Tuning a minibinder against a bacterial NifU domain

How does a small helical protein hold on to a surface where oily side chains lie among acids and amides? It must shield the first kind from water while offering partners to the second, since burying a polar group alone is costly. Our target poses this problem. It is a bacterial NifU C-terminal domain-containing protein of the NIF system for iron-sulfur cluster assembly.

Target sequence: MSDKKNTKKDVSIEEKIKKALEKVRPSLQADGGDVEFVSWDEKSGQVKVSLTGMCLHCPMSAITLEQGIAVEVKNAVPEVKSVVLG

Starting minibinder, 72 residues: SEEREEREYEIMREMVEEFRRIVKEKRKNLKEAKKEVMEVARKYLERLPHVSADSFERFVERIFIILVKENQ

Co-folded model of the target and the binder:
Amino acid sequence: MSDKKNTKKDVSIEEKIKKALEKVRPSLQADGGDVEFVSWDEKSGQVKVSLTGMCLHCPMSAITLEQGIAVEVKNAVPEVKSVVLG
Amino acid sequence: SEEREEREYEIMREMVEEFRRIVKEKRKNLKEAKKEVMEVARKYLERLPHVSADSFERFVERIFIILVKENQ
């Protein structure tokens, strides 16, 4: 595989969201969980993510999403209005 | 049941708001912040009889790490 190309590029909002999620992943992976980007809707400001390694409909995962993941994403990417499971 | 899980969610949300205050107030002494967070967590666990103590402790540790990063 060739080396990476070092090019200047226009970082999309979606790429900023993915970078914010990467910052949270180590905290989730420490106890067997993970988060993946699903979609970004620019008109609504909604990000959809999927969670793995934890129950999807239990209170602890809901809090992790709302109080951990969503806070990090909104702080890093002001265009994001909400983060939900998708 | 969904009613039980909604009640547990609200209890946990209340708890995390208290954690956030502790971490913000003690941001320069994270060892003391963690000690207080764990003490608060133990009190809240009494209100969560269907939640596994082991999974709850891991959850609390994860939230603490996230909140610390928020305040740096």

Every structure and binding outcome here is computed, and none is measured. Each round mutates the parent, meaning the best design so far, and is judged against it.

1. How would the binder fare with arginine 20 to histidine, phenylalanine 56 to histidine and arginine 62 to glutamate? Far worse, the prediction says. In the parent, Arg20 on helix 1 hydrogen-bonds to target Gln67. On helix 3, Phe56 grazes target Met60, while Arg62 forms a salt bridge with target Asp31 and a hydrogen bond with Thr64. The variant cannot be placed reliably. Glutamate may repel Asp31, but no single mutation can be blamed.

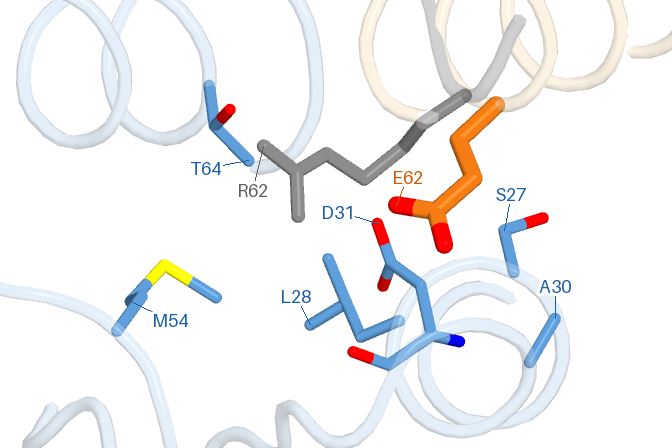
Arginine 62 to glutamate is laid onto the parent's pose, with the old side chain gray, the new one orange, and target residues, including Asp31 and Thr64, blue. Only one of the repeated predictions is pictured each time, with dashes for its possible hydrogen bonds; the text goes by what most predictions agree on, which may be fewer bonds.

2. Does arginine 13 to leucine, with lysine 69 to arginine, help or harm? It is predicted to help. On helix 1, Arg13 only brushes target Ile63 and Gln67, whereas leucine rests against both, plausibly burying more nonpolar surface. Position 69 on helix 3 stays marginal, near target Lys23, and binder Tyr9 gains packing against target Glu66. Both mutations enter the parent.

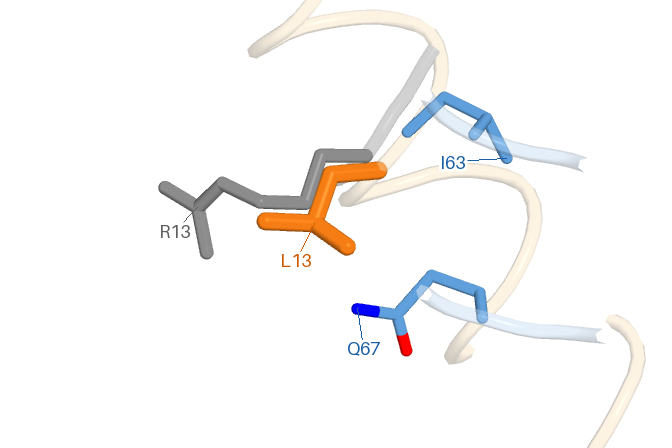
Arginine 13 to leucine appears beside target Ile63 and Gln67.

3. What are arginine 58 to lysine, phenylalanine 59 to methionine and arginine 62 to lysine likely to do to binding? Diminish it, by prediction. Along helix 3, positions 58 and 62 both lose target Asp31, with Lys62 lying against Thr64 instead. Met59 keeps target Met60 but loses Ile63. Lysine preserves the charge, so arginine's reach and forked tip may matter, as may the missing ring.

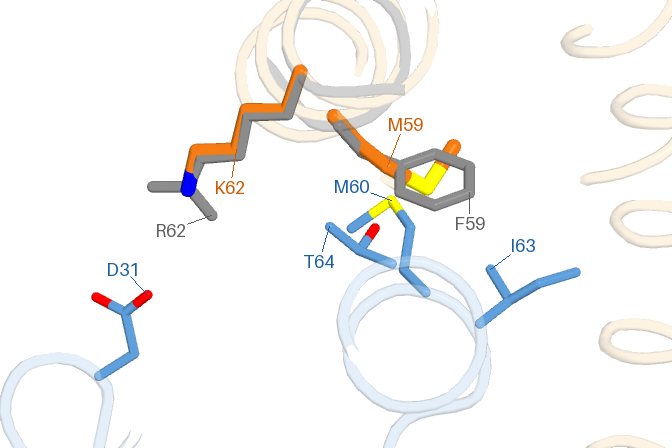
Arginine 62 to lysine and phenylalanine 59 to methionine appear with target Asp31, Met60, Ile63 and Thr64.

4. Does the binder gain or lose affinity with glutamate 5 to leucine, phenylalanine 59 to valine and arginine 62 to lysine? It loses a great deal of predicted affinity. In the parent, Glu5 on helix 1 meets target Pro59, Phe59 covers target Met60 and Ile63, and Arg62 pairs with target Asp31. The variant has no dependable pose, so its contacts are unknown.

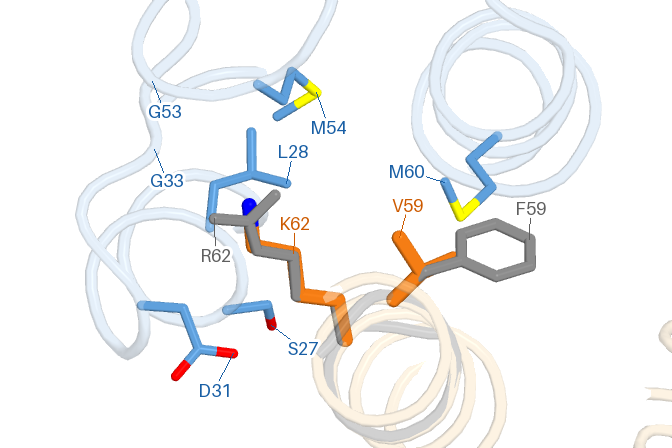
Arginine 62 to lysine and phenylalanine 59 to valine are laid onto the parent's pose near target Asp31, Met54 and Met60.

5. How should we rate phenylalanine 59 to valine, isoleucine 63 to methionine and arginine 69 to leucine, all on helix 3? Harmful, as modelled. The smaller Val59 holds target Met60 but loses Ile63. Binder Met63 and Leu69, at previously glancing positions, settle against target Gly68 and Lys23 respectively. Perhaps these additions cannot repay the loss of the ring.

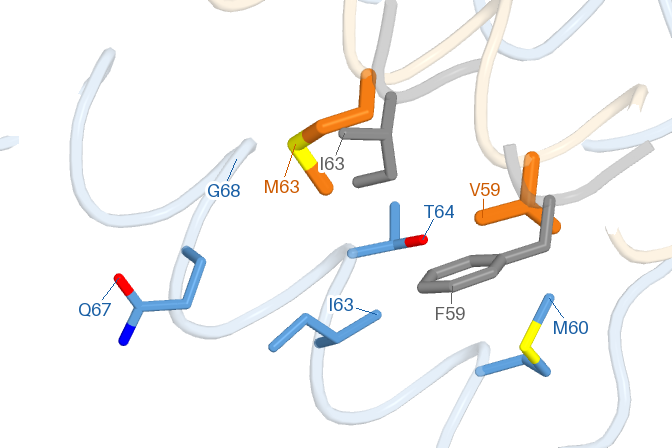
Phenylalanine 59 to valine and isoleucine 63 to methionine appear with target Met60, Ile63 and Gly68.

6. Stronger, weaker or unchanged: where do glutamate 5 to tyrosine, lysine 35 to arginine and isoleucine 65 to glycine put the binder? Stronger, in the prediction. Where Glu5 meets only target Pro59, tyrosine adds His57, Cys58 and a hydrogen bond to the Leu56 backbone. Position 35 on helix 2 has no lasting contact either way, and position 65 on helix 3 gives up a faint touch on target Ser27. The ring is a plausible cause, though untested alone. All three carry forward.

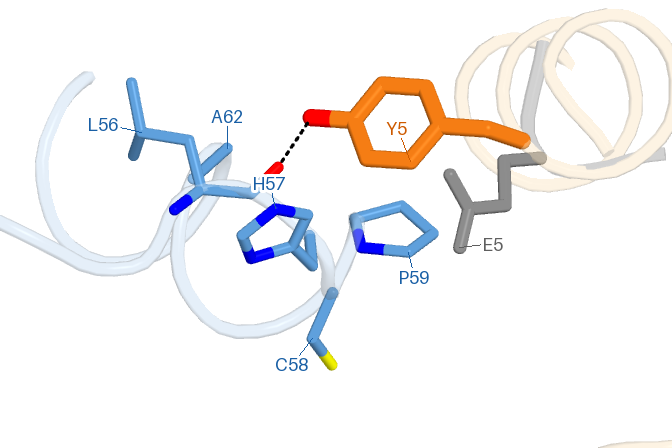
Glutamate 5 to tyrosine appears with target Leu56, His57, Cys58 and Pro59.

7. Were the binder to carry valine 16 to tyrosine and isoleucine 63 to glutamine, how would it fare? Far worse, as computed. Both parent residues, from helices 1 and 3, lean on target Gln67. No trustworthy pose emerges, so crowding by tyrosine or burial of a polar glutamine remains a guess.

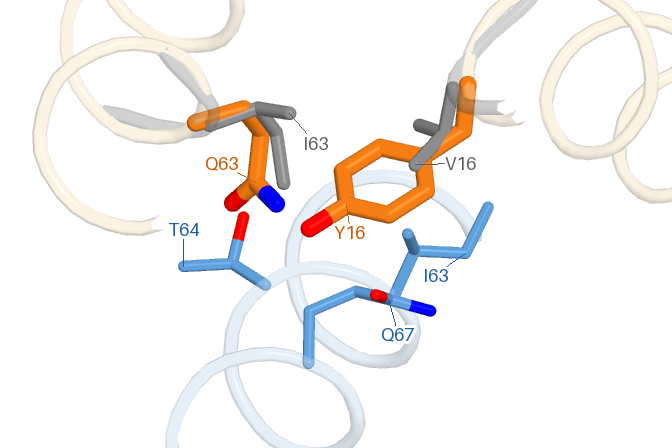
Valine 16 to tyrosine and isoleucine 63 to glutamine are laid onto the parent's pose near target Ile63, Thr64 and Gln67.

8. Does tyrosine 9 to lysine help or harm? It helps predicted binding. On helix 1, Tyr9 lies against target Pro59 and Ile63 and hydrogen-bonds to Glu66. Lysine keeps Ile63 and forms a salt bridge with Glu66. A hydrocarbon stem with a positive tip seems to suit this mixed patch, and Lys9 joins the parent.

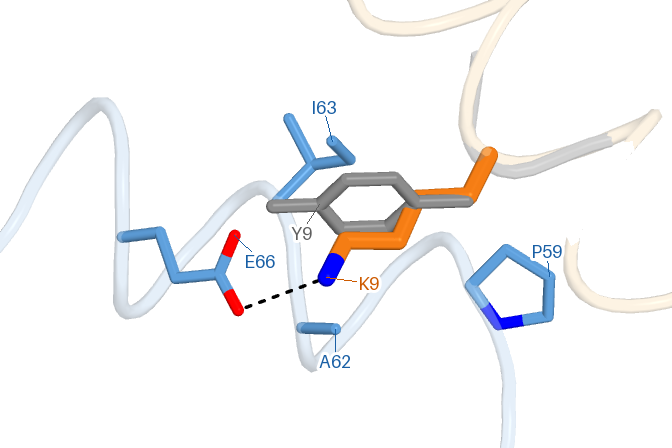
Tyrosine 9 to lysine appears with target Pro59, Ile63 and Glu66.

9. What should we expect from lysine 9 to tryptophan with phenylalanine 59 to tyrosine? Sharply diminished binding, by prediction, and no reliable pose. Tryptophan cannot reproduce the salt bridge to target Glu66, and tyrosine brings a hydroxyl to a ring that covers nonpolar target Met60 and Ile63. Either could be costly.

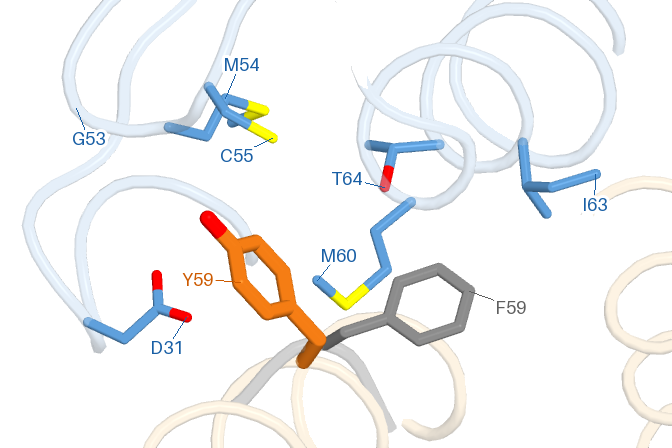
Phenylalanine 59 to tyrosine is laid onto the parent's pose near target Met60, Ile63 and Thr64.

10. Does serine 55 to glutamate gain or lose affinity? Neither; predicted affinity is about the same. Ser55 on helix 3 rests on target Met60, which glutamate only skims, and binder Glu8 loses target Pro59. These contacts appear to count for little, and the parent stays.

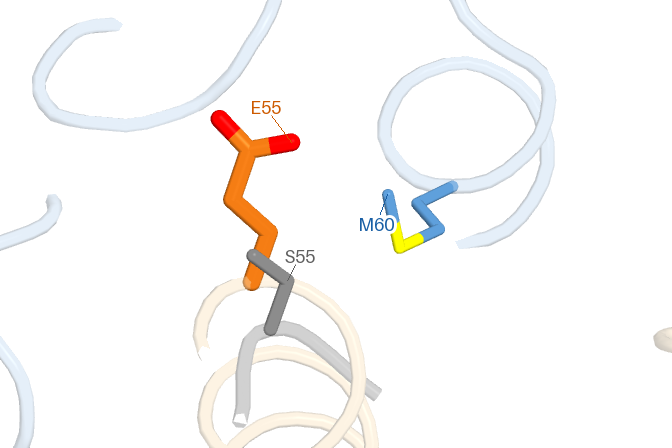
Serine 55 to glutamate appears beside target Met60.

11. How does phenylalanine 56 to valine rate? Harmful, the model suggests. Both side chains merely graze target Met60, so the contacts do not explain it. The ring may support the binder's own fold.

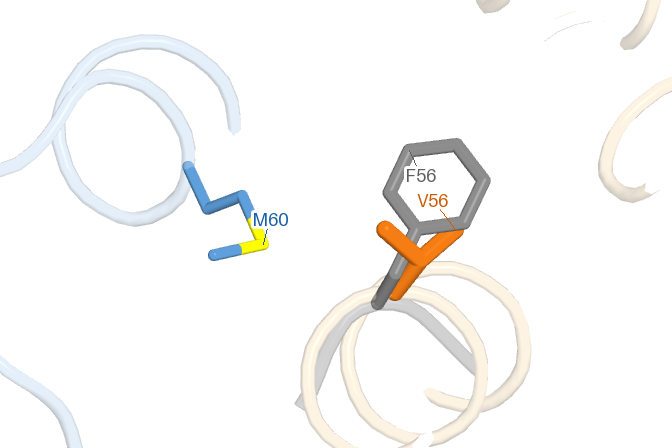
Phenylalanine 56 to valine appears beside target Met60.

12. Do tyrosine 5 to phenylalanine, phenylalanine 56 to tyrosine and arginine 62 to asparagine make a stronger, weaker or unchanged binder? Much weaker, as predicted. Phe5 retains target Cys58 and Pro59, and Tyr56 closes onto target Met60. Asn62, short and neutral, keeps target Leu28 but loses Met54, Thr64 and the Asp31 salt bridge, making it the leading suspect.

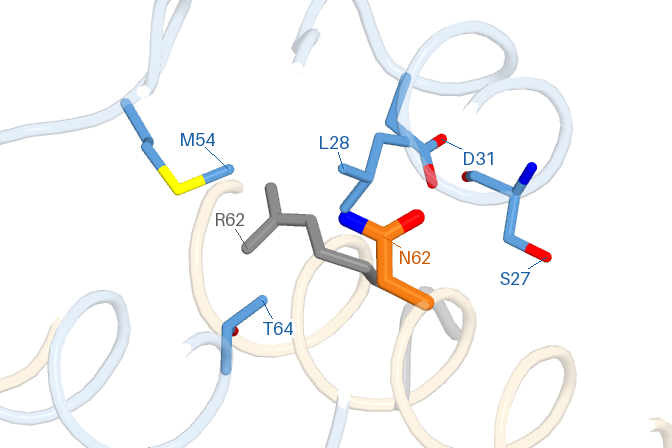
Arginine 62 to asparagine appears with target Leu28, Asp31, Met54 and Thr64.

13. How would the binder fare with arginine 58 to aspartate? Worse, by computation. Arg58 lies against target Asp31, while aspartate finds no steady partner. Other contacts shift both ways, but a reasonable inference is that positive charge suits this acidic neighbourhood better.

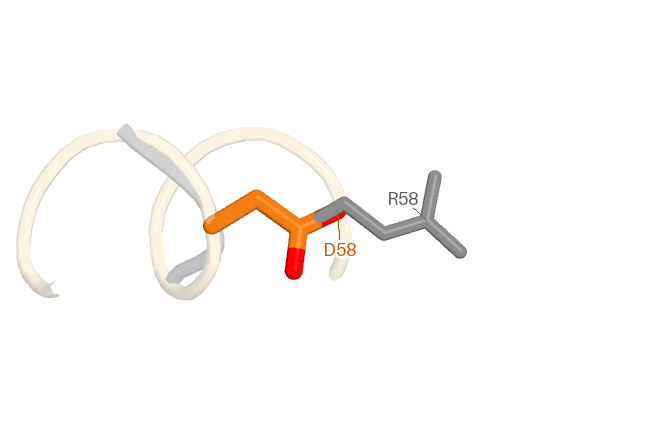
Arginine 58 to aspartate appears with no target residue near enough to draw.

14. Do lysine 9 to tryptophan, leucine 13 to isoleucine and arginine 20 to tryptophan help or harm? They severely harm predicted binding. These helix 1 positions supply the parent's salt bridge to target Glu66, packing on Ile63 and Gln67, and hydrogen bonds to Gln67. Bulky rings may disrupt that arrangement, but there is no credible pose to inspect.

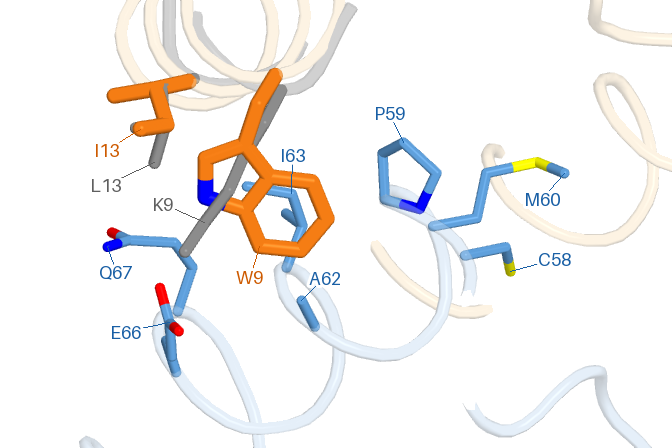
Lysine 9 to tryptophan and leucine 13 to isoleucine are laid onto the parent's pose near target Ile63, Glu66 and Gln67.

15. What are methionine 12 to leucine and glutamate 61 to leucine likely to do? Enhance binding, the prediction says. On helix 1, Leu12 keeps methionine's contacts with target Pro59 and Met60 and adds Ile63, which binder Leu13 gives up. Position 61 has no lasting target contact before or after, though leucine might steady helix 3, where Arg62 gains a hydrogen bond to target Thr64. Either mutation may contribute, and both are kept.

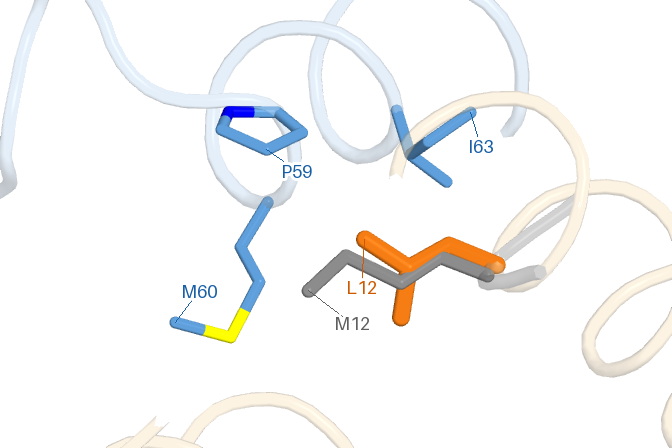
Methionine 12 to leucine appears with target Pro59, Met60 and Ile63.

16. Is affinity gained or lost with serine 55 to alanine, arginine 62 to lysine and glycine 65 to proline? Predicted affinity falls steeply. Position 55 skims target Met60 either way. Lys62 loses arginine's network around target Asp31 and scarcely reaches Thr64. Pro65 loses glycine's backbone hydrogen bond to target Ser27 and may also distort helix 3.

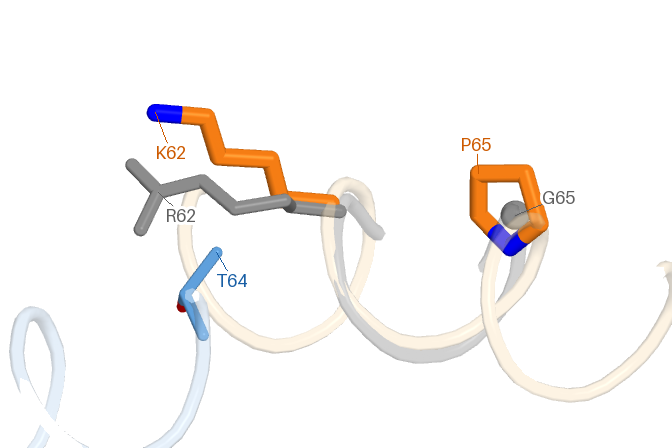
Arginine 62 to lysine and glycine 65 to proline appear with target Thr64.

17. How would you rate lysine 9 to glutamate with glutamate 57 to lysine? Very harmful, as modelled. Glu9 still lies against target Ile63, but sets a negative charge beside Glu66, lysine's salt bridge partner. Position 57 on helix 3 has no steady target contact in either form, so repulsion at position 9 is the likelier cause.

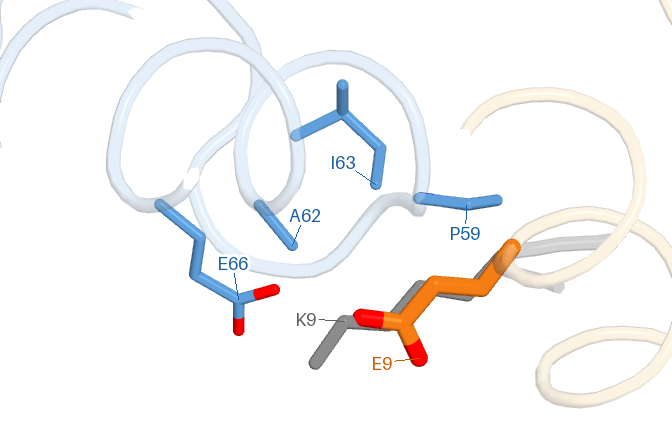
Lysine 9 to glutamate appears with target Ala62, Ile63 and Glu66.

The best design overall comes from round 15 and is predicted to bind far better than the start, with a confidently modelled interface. It carries Tyr5, Lys9, Leu12, Leu13, Arg35, Leu61, Gly65 and Arg69.

Final sequence: SEERYEREKEILLEMVEEFRRIVKEKRKNLKEAKREVMEVARKYLERLPHVSADSFERFVLRIFGILVRENQ

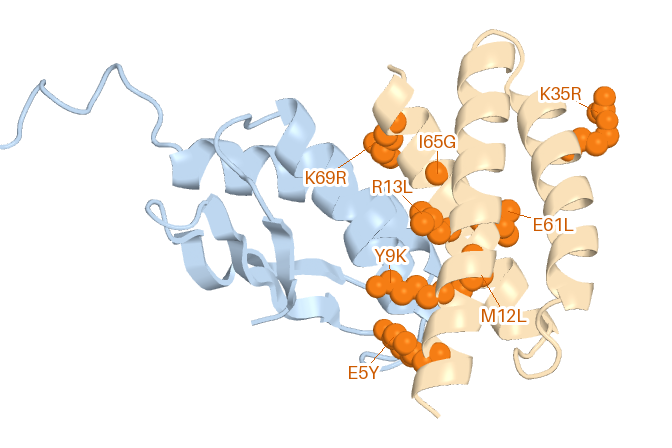
The final complex shows the target in pale blue, the binder in pale orange, and side chains that differ from the start as orange spheres.

So what does this target want? The predictions favor nonpolar cover over target Pro59, Met60 and Ile63, supplied by aromatic rings at binder positions 5 and 59 and leucine at 12. They favor positive charges facing the acids: binder Lys9 at target Glu66, and Arg58 and Arg62 near Asp31. Around these, binder Leu13 and Arg20 engage target Gln67, while Gly65, Ile66 and Arg69 meet target Ser27. Single mutations support Lys9, Arg58 and Phe56; the other preferences rest on combined mutations or modelled contacts. The predictions argue against acids at binder positions 9 and 58, shrinking Phe56, replacing Phe59, and replacing Arg62, even with lysine. More tentatively, they discourage bulky rings at 9, 16 and 20, and proline within helix 3.